Biochemist: The target is the ribonuclease VapC from an Anaerolineae bacterium.

Target sequence: MTVLVDTSLLLAYAFARDSNHTAASKAVRASSGDTRIVPAPVLTELFYMVMVRLNYERAIQVFASTRAAFEIAALTESDMVRMQAIMEQYRDARFDYTDTAIMAVSERLNVTKILTFDHRDFSIFRPRHCNFLELLP

Starting antibody Fv, each chain numbered sequentially: VH: EVQLQQSGAELVRPGASVKLSCTTSGFLTTINYLHWVKQRPEQGLEWIGRLEPSNGETKYDPKFQGKATITVDTSSNTAYLHLSSLTSEDTAVYYCDGLIFFYLTDYWGPGTSVTVSS VL: DIVMTQSPSSLTVTTGEKVTMTCKSSQSLYDKDLEGSYLTWYQQKPGQSPKLLIYWGDSRHSGVPDRFTGSGSGTDFTLSISGVQAEDLAVYYCQNLLNGILTFGAGTKLELK

Here is the predicted structure of the unmutated complex.
């Protein structure tokens, strides 16, 4: 099985004092037999948030650790075309760049499970490849 | 889940060398640090050193400088521990331990027993 | 070099008792940025590899029973077992991993009366 992992999950997993840390750790462990994919925009967002919250050296460390622990997926041109279509179709939801990247990559890779704590945006989205994305935890 | 497999037990004579292996079920490069740990009979755990699989860099406890050499073959997802000039003090179980440092998740191998006997 | 000192070296208990063991580091293991200490507790039963119990000084690993509690920060750490069970008989090791270098305590052996 393959799952996609978003920024909220990775932040909670990286920081032991995050209120969602235990749930994040459990979700990662429960998916240990799966291929766990981080779309490249998620890694970009993670790096930025750690840099701002802490400092550049910690951002380098989380970048290296995330590349070691997870598989990183680059965006394709077809992903970007799809992302724009999603942005235009769902103008009222105001999905951000990273959300639409996860949505497009899920369709391209035929992935139905997303590890995230930000359920609202993903629950609004109606993917082409399944009835709805399964959001974990 | 990533699992570490270790090579079989070794019975060797003093002065010999031995090469132990630790193989991952997945890609070795998904592990930040691969550590080697020694445990003598009825004794505690001793860190030997580590490998960063992504770049091949190693670091050793000073006690094991000149005794231990850690190498890697990323194409076979295997790390190696080479022990030289064996003595009775080298009789131990040797574990590999794969660590995702920032996330503090680890995977221990089952250990390889080395017996140095005349 | 960081020295990890565990005490006591052994404990003899009956099932149902609360036990406490300590681990002291020669320097602080606290990471201000991450608000946690680079201190890990392992359980090792005879003939087995060490198993992770506690990470970040006080965070219980997934699947570890609630009776195991890690506490402390910086240099002084405690592992407590409330209501010891027969399967808890093992050697317990603390371990620091500051800067990606491992140092182990000598262990605390938990035995049944």
């Amino acid at each position: 099985m393959t799952v996609l992992v978003d920024t909220s999950l990775l932040l909670a997993y990286a920081f032991a004092r995050d209120s969602n840390h235990t749930a994040a750790s459990k979700a990662v462990r429960a998916s240990s037999g799966d291929t766990r994919i981080v779309p490249a925009p998620v890694l970009t967002e993670l790096f930025y948030m750690v840099m701002v919250r802490l400092n550049y050296e910690r951002a380098i460390q989380v970048f290296a650790s995330t590349r070691a622990a997870f598989e990183i997926a680059a965006l394709t041109e077809s992903d970007m075309v799809r992302m724009q279509a999603i942005m235009e179709q769902y103008r009222d939801a105001r999905f951000d760049y990273t959300d639409t990247a996860i949505m497009a990559v899920s369709e391209r890779l035929n992935v139905t499970k997303i590890l995230t704590f930000d359920h609202r945006d993903f629950s609004i989205f109606r993917p082409r490849h399944c009835n709805f994305l399964e959001l974990l935890p | 889940e990533v699992q570490l497999q270790q090579s079989g037990a070794e019975l060797v004579r003093p002065g010999a060398s031995v090469k132990l292996s630790c193989t991952t079920s997945g890609f070795l490069t998904t592990i930040n640090y691969l550590h080697w740990v020694k445990q003598r009979p009825e004794q505690g755990l001793e860190w030997i050193g580590r490998l960063e699989p992504s770049n091949g860099e190693t670091k050793y406890d000073p006690k094991f400088q000149g005794k231990a050499t850690i190498t890697v073959d990323t194409s076979s997802n295997t790390a190696y521990l080479h022990l030289s000039s064996l003595t009775s003090e080298d009789t131990a179980v040797y574990y590999c331990d794969g660590l995702i440092f920032f996330y503090l998740t680890d995977y221990w191998g089952p250990g390889t027993s080395v017996t140095v006997s005349s | 070099d960081i020295v990890m000192t565990q005490s006591p070296s052994s404990l003899t208990v009956t099932t149902g008792e609360k036990v406490t063991m300590t681990c002291k580091s020669s320097q602080s293991l606290y990471d201000k940025d991450l608000e946690g200490s680079y201190l890990t507790w392992y359980q090792q039963k005879p003939g087995q590899s060490p198993k992770l119990l506690i990470y970040w000084g006080d965070s219980r690993h997934s699947g570890v029973p609630d009776r195991f509690t890690g506490s402390g920060s910086g240099t002084d750490f405690t592992l407590s077992i409330s209501g010891v069970q027969a399967e808890d008989l093992a050697v317990y090791y603390c371990q620091n991993l500051l800067n990606g270098i491992l140092t182990f305590g000598a262990g605390t052996k938990l035995e049944l009366k």

Structural biologist: The structures and binding effects here are all computed, and would need experiments to confirm them.

Biochemist: What do HC N32H and HC Y103L do?

Structural biologist: HC Asn32 grazes the target's Ala64 and Ser65. HC Tyr103, in CDR-H3, lies against target Tyr13, Ala14, Ser65, Thr66 and Phe70, hydrogen-bonding to Thr66. Computed binding goes down sharply, and no reliable complex emerges. Leucine may be too small to replace the ring, though either substitution could be responsible.

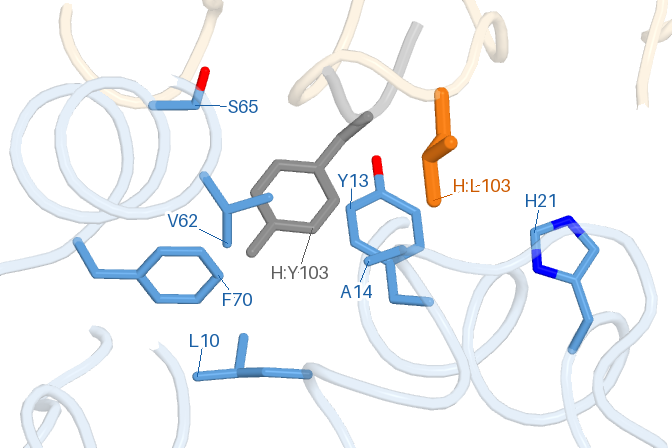
HC Y103L near target Tyr13, Ala14 and Phe70, with the old side chain gray, the new one orange and target residues blue. Only one of the repeated predictions is pictured each time, with dashes for its possible hydrogen bonds; the text goes by what most predictions agree on, which may be fewer bonds.

Biochemist: What about LC D31N, Y38W, Y55W and S59G?

Structural biologist: LC Asp31 forms a salt bridge with target Arg58, which LC Tyr38 brushes. Framework LC Tyr55 hydrogen-bonds to target His21 and Ser25, and LC Ser59 skims Ala16 and Arg17. This variant is far inferior by the score, with an uncertain binding mode. Losing the aspartate's charge and the hydroxyl at LC 55 could both matter.

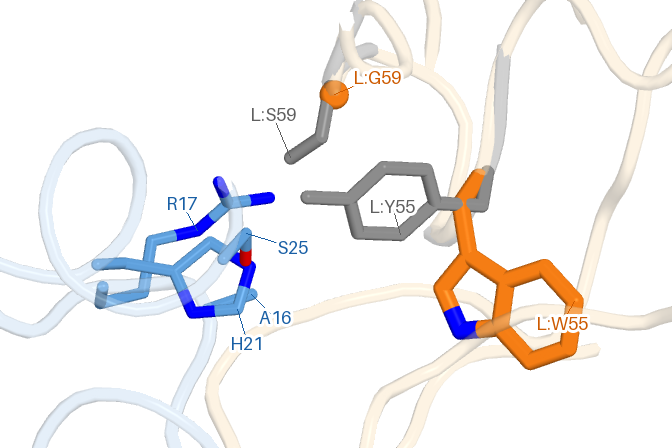
LC Y55W and S59G overlaid on the earlier pose, near target Ala16, Arg17, His21 and Ser25.

Biochemist: And HC L28N, I31Y, Y103F and D106T?

Structural biologist: HC Leu28 and Asp106 have no persistent target contacts, HC Ile31 grazes target Ala68, and HC Tyr103 has its bond to Thr66. The variant is predicted to bind more tightly and becomes the current lead. HC Asn28 makes a backbone-to-backbone hydrogen bond with target Ala68, while HC Tyr31 rests on Arg67 and Ala68, bonding to the arginine. HC Phe103 gives up the hydroxyl but adds target Val62 and Ala69; HC Thr106 stays unengaged. Better CDR-H1 anchoring and a more hydrophobic ring may share the credit.

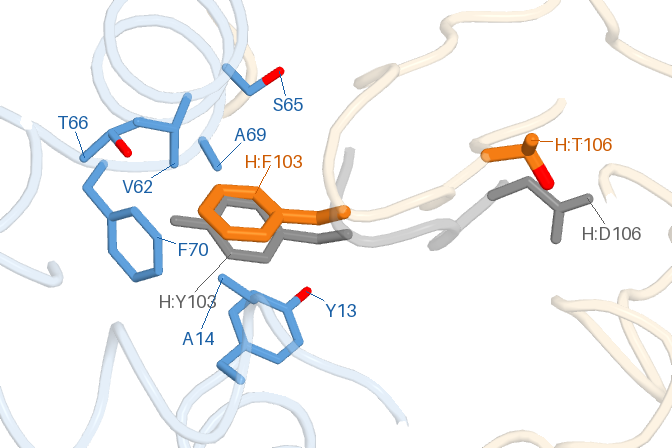
HC Y103F and D106T, with target Tyr13, Val62, Thr66 and Ala69.

Biochemist: How does the current lead take HC Y31H and F102G?

Structural biologist: HC Tyr31 engages target Arg67 and Ala68. HC Phe102 nestles against Ala14, Arg58, Gln61 and Val62, its backbone bonding to Ser65. The pair is predicted to be very harmful, leaving no trustworthy pose. Glycine probably empties the ring's space and loosens the loop.

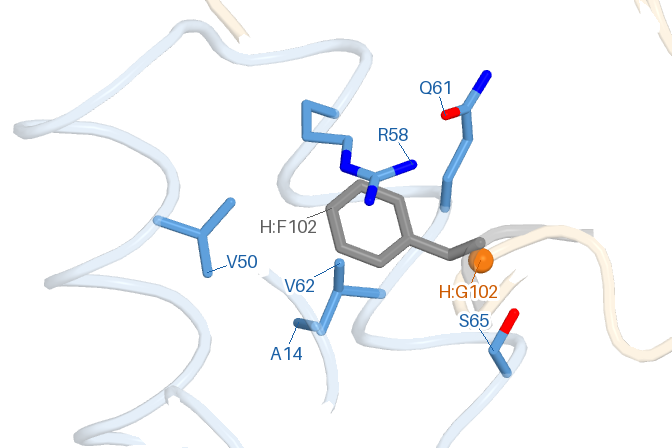
HC F102G near target Ala14, Arg58, Gln61 and Val62.

Biochemist: Suppose we combine HC Y31T, F102I and F103T with LC D31V?

Structural biologist: These replace HC Tyr31 by target Arg67, both CDR-H3 rings around Ala14 and Val62, and the LC partner of Arg58. Computed binding drops steeply, and the placement becomes unclear. Short, branched side chains presumably supply neither the rings' broad surfaces nor the charge.

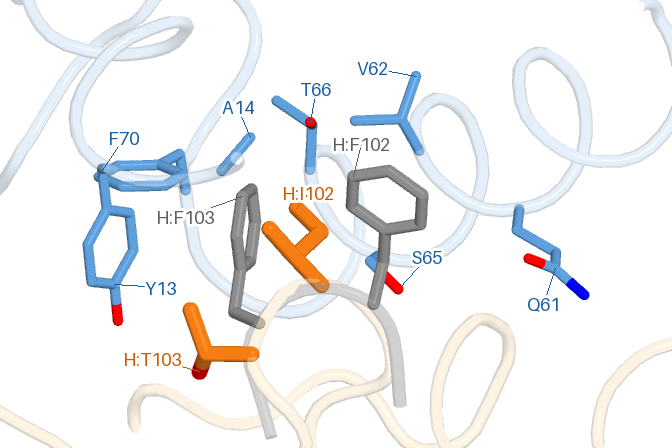
HC F102I and F103T overlaid on the earlier pose, near target Tyr13, Ala14, Val62 and Phe70.

Biochemist: What of HC N28V and F103I with LC D33M and H61K?

Structural biologist: HC Asn28 meets target Ala68, and HC Phe103 spans Tyr13 to Phe70. LC Asp33 bonds to target Asn55 and pairs with Arg58; LC His61 brushes Arg29. The combination is expected to hurt badly, with no dependable model. It removes a ring and an acid while putting lysine near an arginine, all plausible costs.

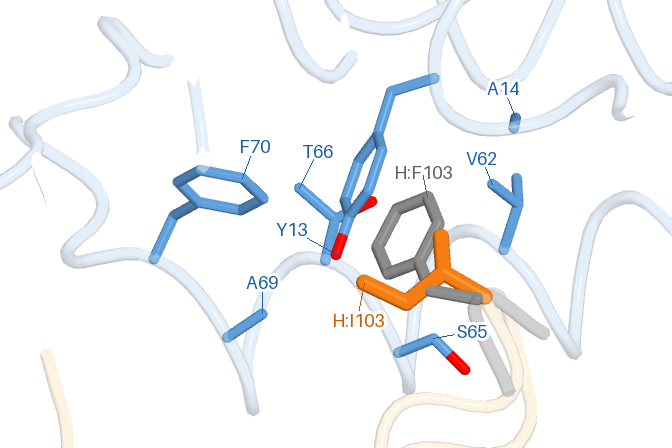
HC F103I overlaid on the earlier pose, near target Tyr13, Val62, Thr66 and Phe70.

Biochemist: And HC N28Y with Y31F?

Structural biologist: Both original CDR-H1 residues touch target Ala68, and HC Tyr31 also bonds to Arg67. The change is predicted to be harmless but no better, so the current lead stays. HC Tyr28 finds no lasting contact, and HC Phe31 only skims Ala68. Those earlier contacts therefore look dispensable.

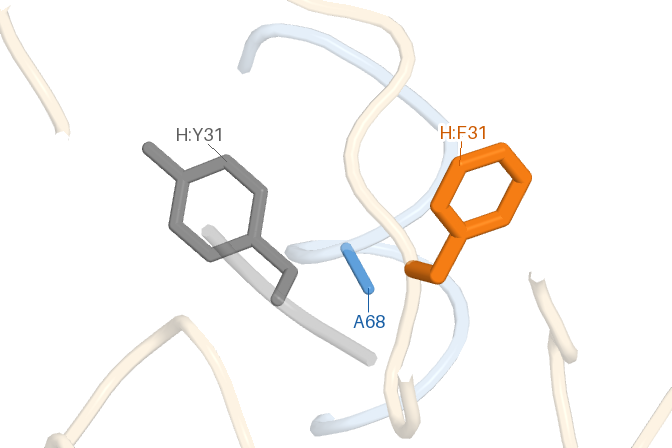
HC Y31F beside target Ala68, with the old binder overlaid on the new pose.

Biochemist: What happens with HC N28F and LC D31Q?

Structural biologist: HC Asn28 sits at target Ala68, and LC Asp31 pairs with Arg58. This variant is predicted to bind much more weakly, and cannot be placed reliably. Since a ring was tolerated at HC 28, the lost LC charge is the likelier cause.

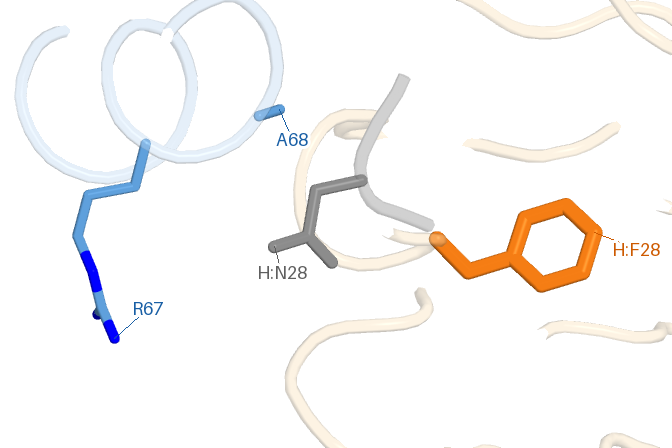
HC N28F overlaid on the earlier pose, near target Arg67 and Ala68.

Biochemist: How about HC I100Q and LC L34E?

Structural biologist: HC Ile100 touches target Ser65 and Ala69, while LC Leu34, in CDR-L1, leans on Phe15 and Leu54. Computed binding falls a long way, without a convincing complex. Polar groups probably suit these largely nonpolar patches poorly, as burying them means shedding water.

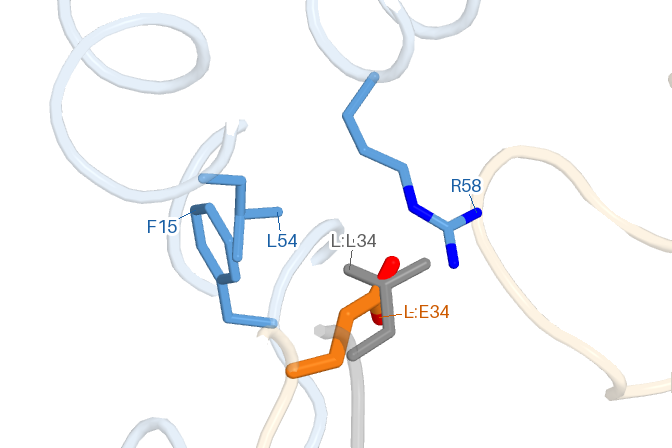
LC L34E near target Phe15, Leu54 and Arg58.

Biochemist: What about HC F102W with LC D58N?

Structural biologist: HC Phe102 fits against target Ala14, Arg58, Gln61 and Val62; LC Asp58, in CDR-L2, forms a salt bridge with Arg17. By the score the result is greatly inferior, and its pose is doubtful. Tryptophan may be too bulky, or neutralizing the aspartate may be enough.

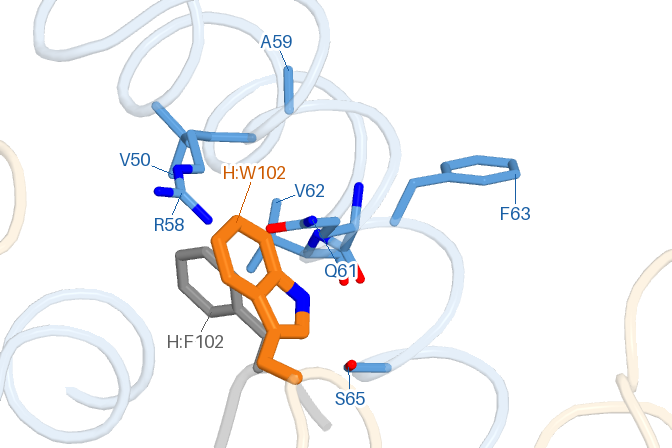
HC F102W overlaid on the earlier pose, near target Val50, Arg58, Gln61 and Val62.

Biochemist: And HC F102H and F103Y alongside LC D31A and L34V?

Structural biologist: The HC rings flank target Ala14 and Val62, LC Asp31 holds Arg58, and LC Leu34 covers Phe15 and Leu54. The set is expected to hurt severely, with no settled binding mode. Tyrosine served at HC 103 originally, so suspicion falls on the polar histidine, missing charge and shorter valine.

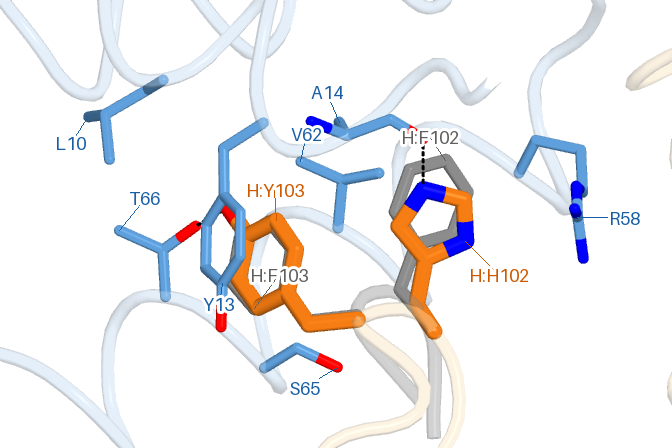
HC F103Y and F102H near target Tyr13, Ala14, Arg58 and Val62.

Biochemist: What do HC F101Y and T105E bring?

Structural biologist: HC Phe101 rests against target Gln61, and HC Thr105 hydrogen-bonds to Tyr13. Computed binding goes up markedly, making this the current lead. HC Glu105 keeps the Tyr13 bond, while HC Tyr101 only grazes Ser65. Elsewhere, HC Phe27 reaches target Asp34 and HC Asn28 bonds to Glu71. A carboxylate may accept the Tyr13 hydrogen bond better, but the local contacts don't fully explain the gain.

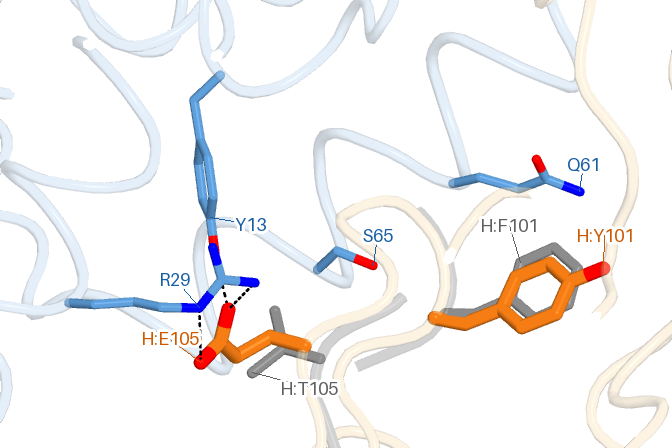
HC T105E and F101Y near target Tyr13, Arg29, Gln61 and Ser65.

Biochemist: And LC S59I with H61Y?

Structural biologist: In CDR-L2, LC Ser59 brushes target Arg17, while LC His61 touches and bonds to Arg29. The pair is predicted to be helpful and is carried forward. LC Ile59 now covers target Ala16 and His21, and LC Tyr61 lies along Arg29 without the bond. HC Asn28 gains a bond to target Thr35 and HC Phe103 regains Ala69, while LC Asp33 loses its Asn55 bond. Added nonpolar contact plausibly outweighs the losses.

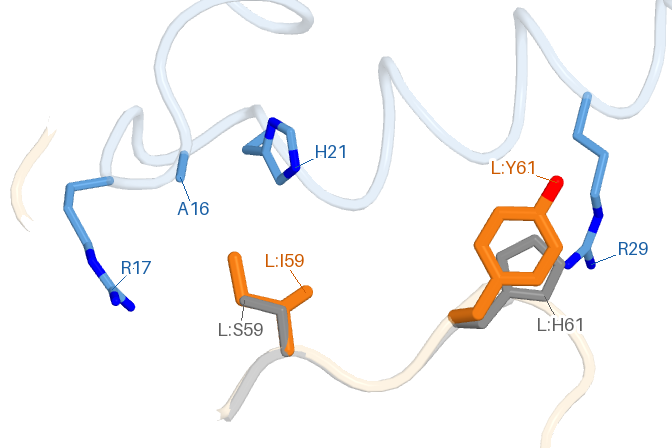
LC S59I and H61Y near target Ala16, Arg17, His21 and Arg29.

Biochemist: How do HC T29S, I100M and F102M fare with LC Y61Q?

Structural biologist: HC Thr29 skims target Arg36 and Ala68, HC Ile100 meets Ser65 and Ala69, HC Phe102 occupies its site by Val62, and LC Tyr61 contacts Arg29. The prediction is much weaker binding. HC Ser29 still skims Ala68 and LC Gln61 retains Arg29, but HC Met100 keeps only Ala69, and HC Met102 only Val62 and Ser65. HC Phe103 also loses Val62, Thr66 and Ala69, suggesting that flexible methionines unseat CDR-H3.

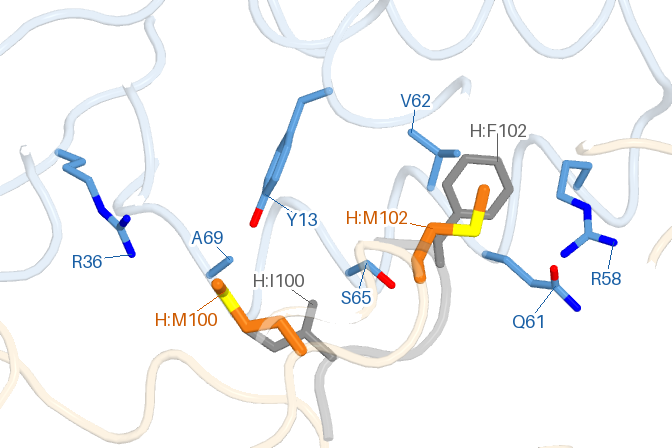
HC F102M and I100M near target Arg58, Val62, Ser65 and Ala69.

Biochemist: What about HC T29F and LC G36I?

Structural biologist: HC Thr29 lightly touches target Arg36 and Ala68, and LC Gly36 grazes Arg17. This variant is far inferior by the score. HC Phe29 finds no stable partner, and LC Ile36 merely brushes target Ala16 and Arg17. HC Asn28 and Thr30 lose their bonds to target Thr35 and Ala68, although HC Tyr31 gains Arg67 and HC Glu105 pairs with Arg29. CDR-H1 probably shifts, and replacing glycine may strain CDR-L1.

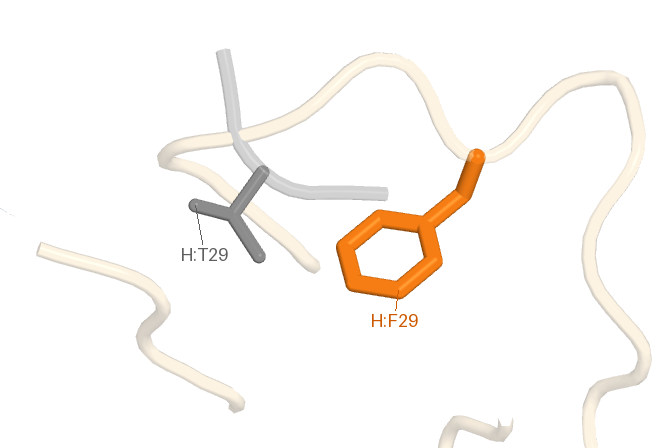
HC T29F, with the old binder overlaid on the new pose and no target residue close enough to draw.

Biochemist: And HC T29F with F102M?

Structural biologist: HC Thr29 borders target Arg36 and Ala68; HC Phe102 touches Ala14, Arg58, Gln61 and Val62. Computed binding goes down. HC Met102 keeps those contacts except Arg58. HC Phe29 again stays unengaged, and the same CDR-H1 bonds vanish as HC Tyr31 moves onto target Arg67. That repetition implicates the bulky ring at HC 29, though methionine may contribute.

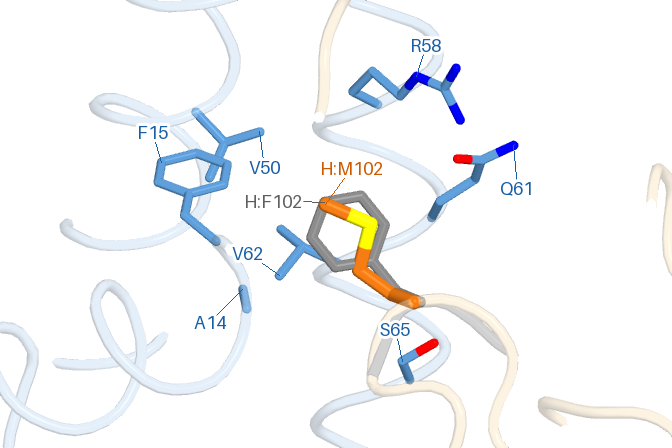
HC F102M near target Ala14, Arg58, Gln61 and Val62.

Biochemist: Which design comes out best overall?

Structural biologist: The one carrying HC L28N, I31Y, F101Y, Y103F, T105E and D106T with LC S59I and H61Y. It is predicted to bind far more tightly than the start, with a confidently modelled interface.

Final sequence: VH: EVQLQQSGAELVRPGASVKLSCTTSGFNTTYNYLHWVKQRPEQGLEWIGRLEPSNGETKYDPKFQGKATITVDTSSNTAYLHLSSLTSEDTAVYYCDGLIYFFLETYWGPGTSVTVSS VL: DIVMTQSPSSLTVTTGEKVTMTCKSSQSLYDKDLEGSYLTWYQQKPGQSPKLLIYWGDIRYSGVPDRFTGSGSGTDFTLSISGVQAEDLAVYYCQNLLNGILTFGAGTKLELK

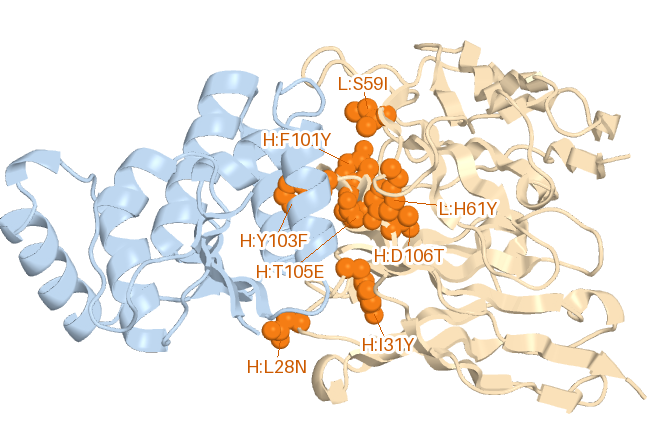
The final complex, with the target pale blue, the binder pale orange and side chains that differ from the start as orange spheres.

Biochemist: So what does this target want from a binder?

Structural biologist: The predictions favor phenylalanines at HC 102 and 103 against the target's helical surface around Ala14 and Val62, with HC Ile100 beside them and HC Glu105 bonding to Tyr13. They favor acids at LC 31 and 33 for target Arg58, and at LC 58 for Arg17. LC Leu34 and Ile59 supply nonpolar contact, LC Tyr55 bonds to target His21 and Ser25, and LC Tyr61 lies along Arg29. HC Asn28 and Thr30 hold CDR-H1 to target Thr35, Glu71 and Ala68.

They disfavor replacing those CDR-H3 rings with non-aromatic residues, neutralizing the acids, making HC 100 and LC 34 polar, and adding bulk at HC 29. Since every variant combines substitutions, each individual preference remains an inference.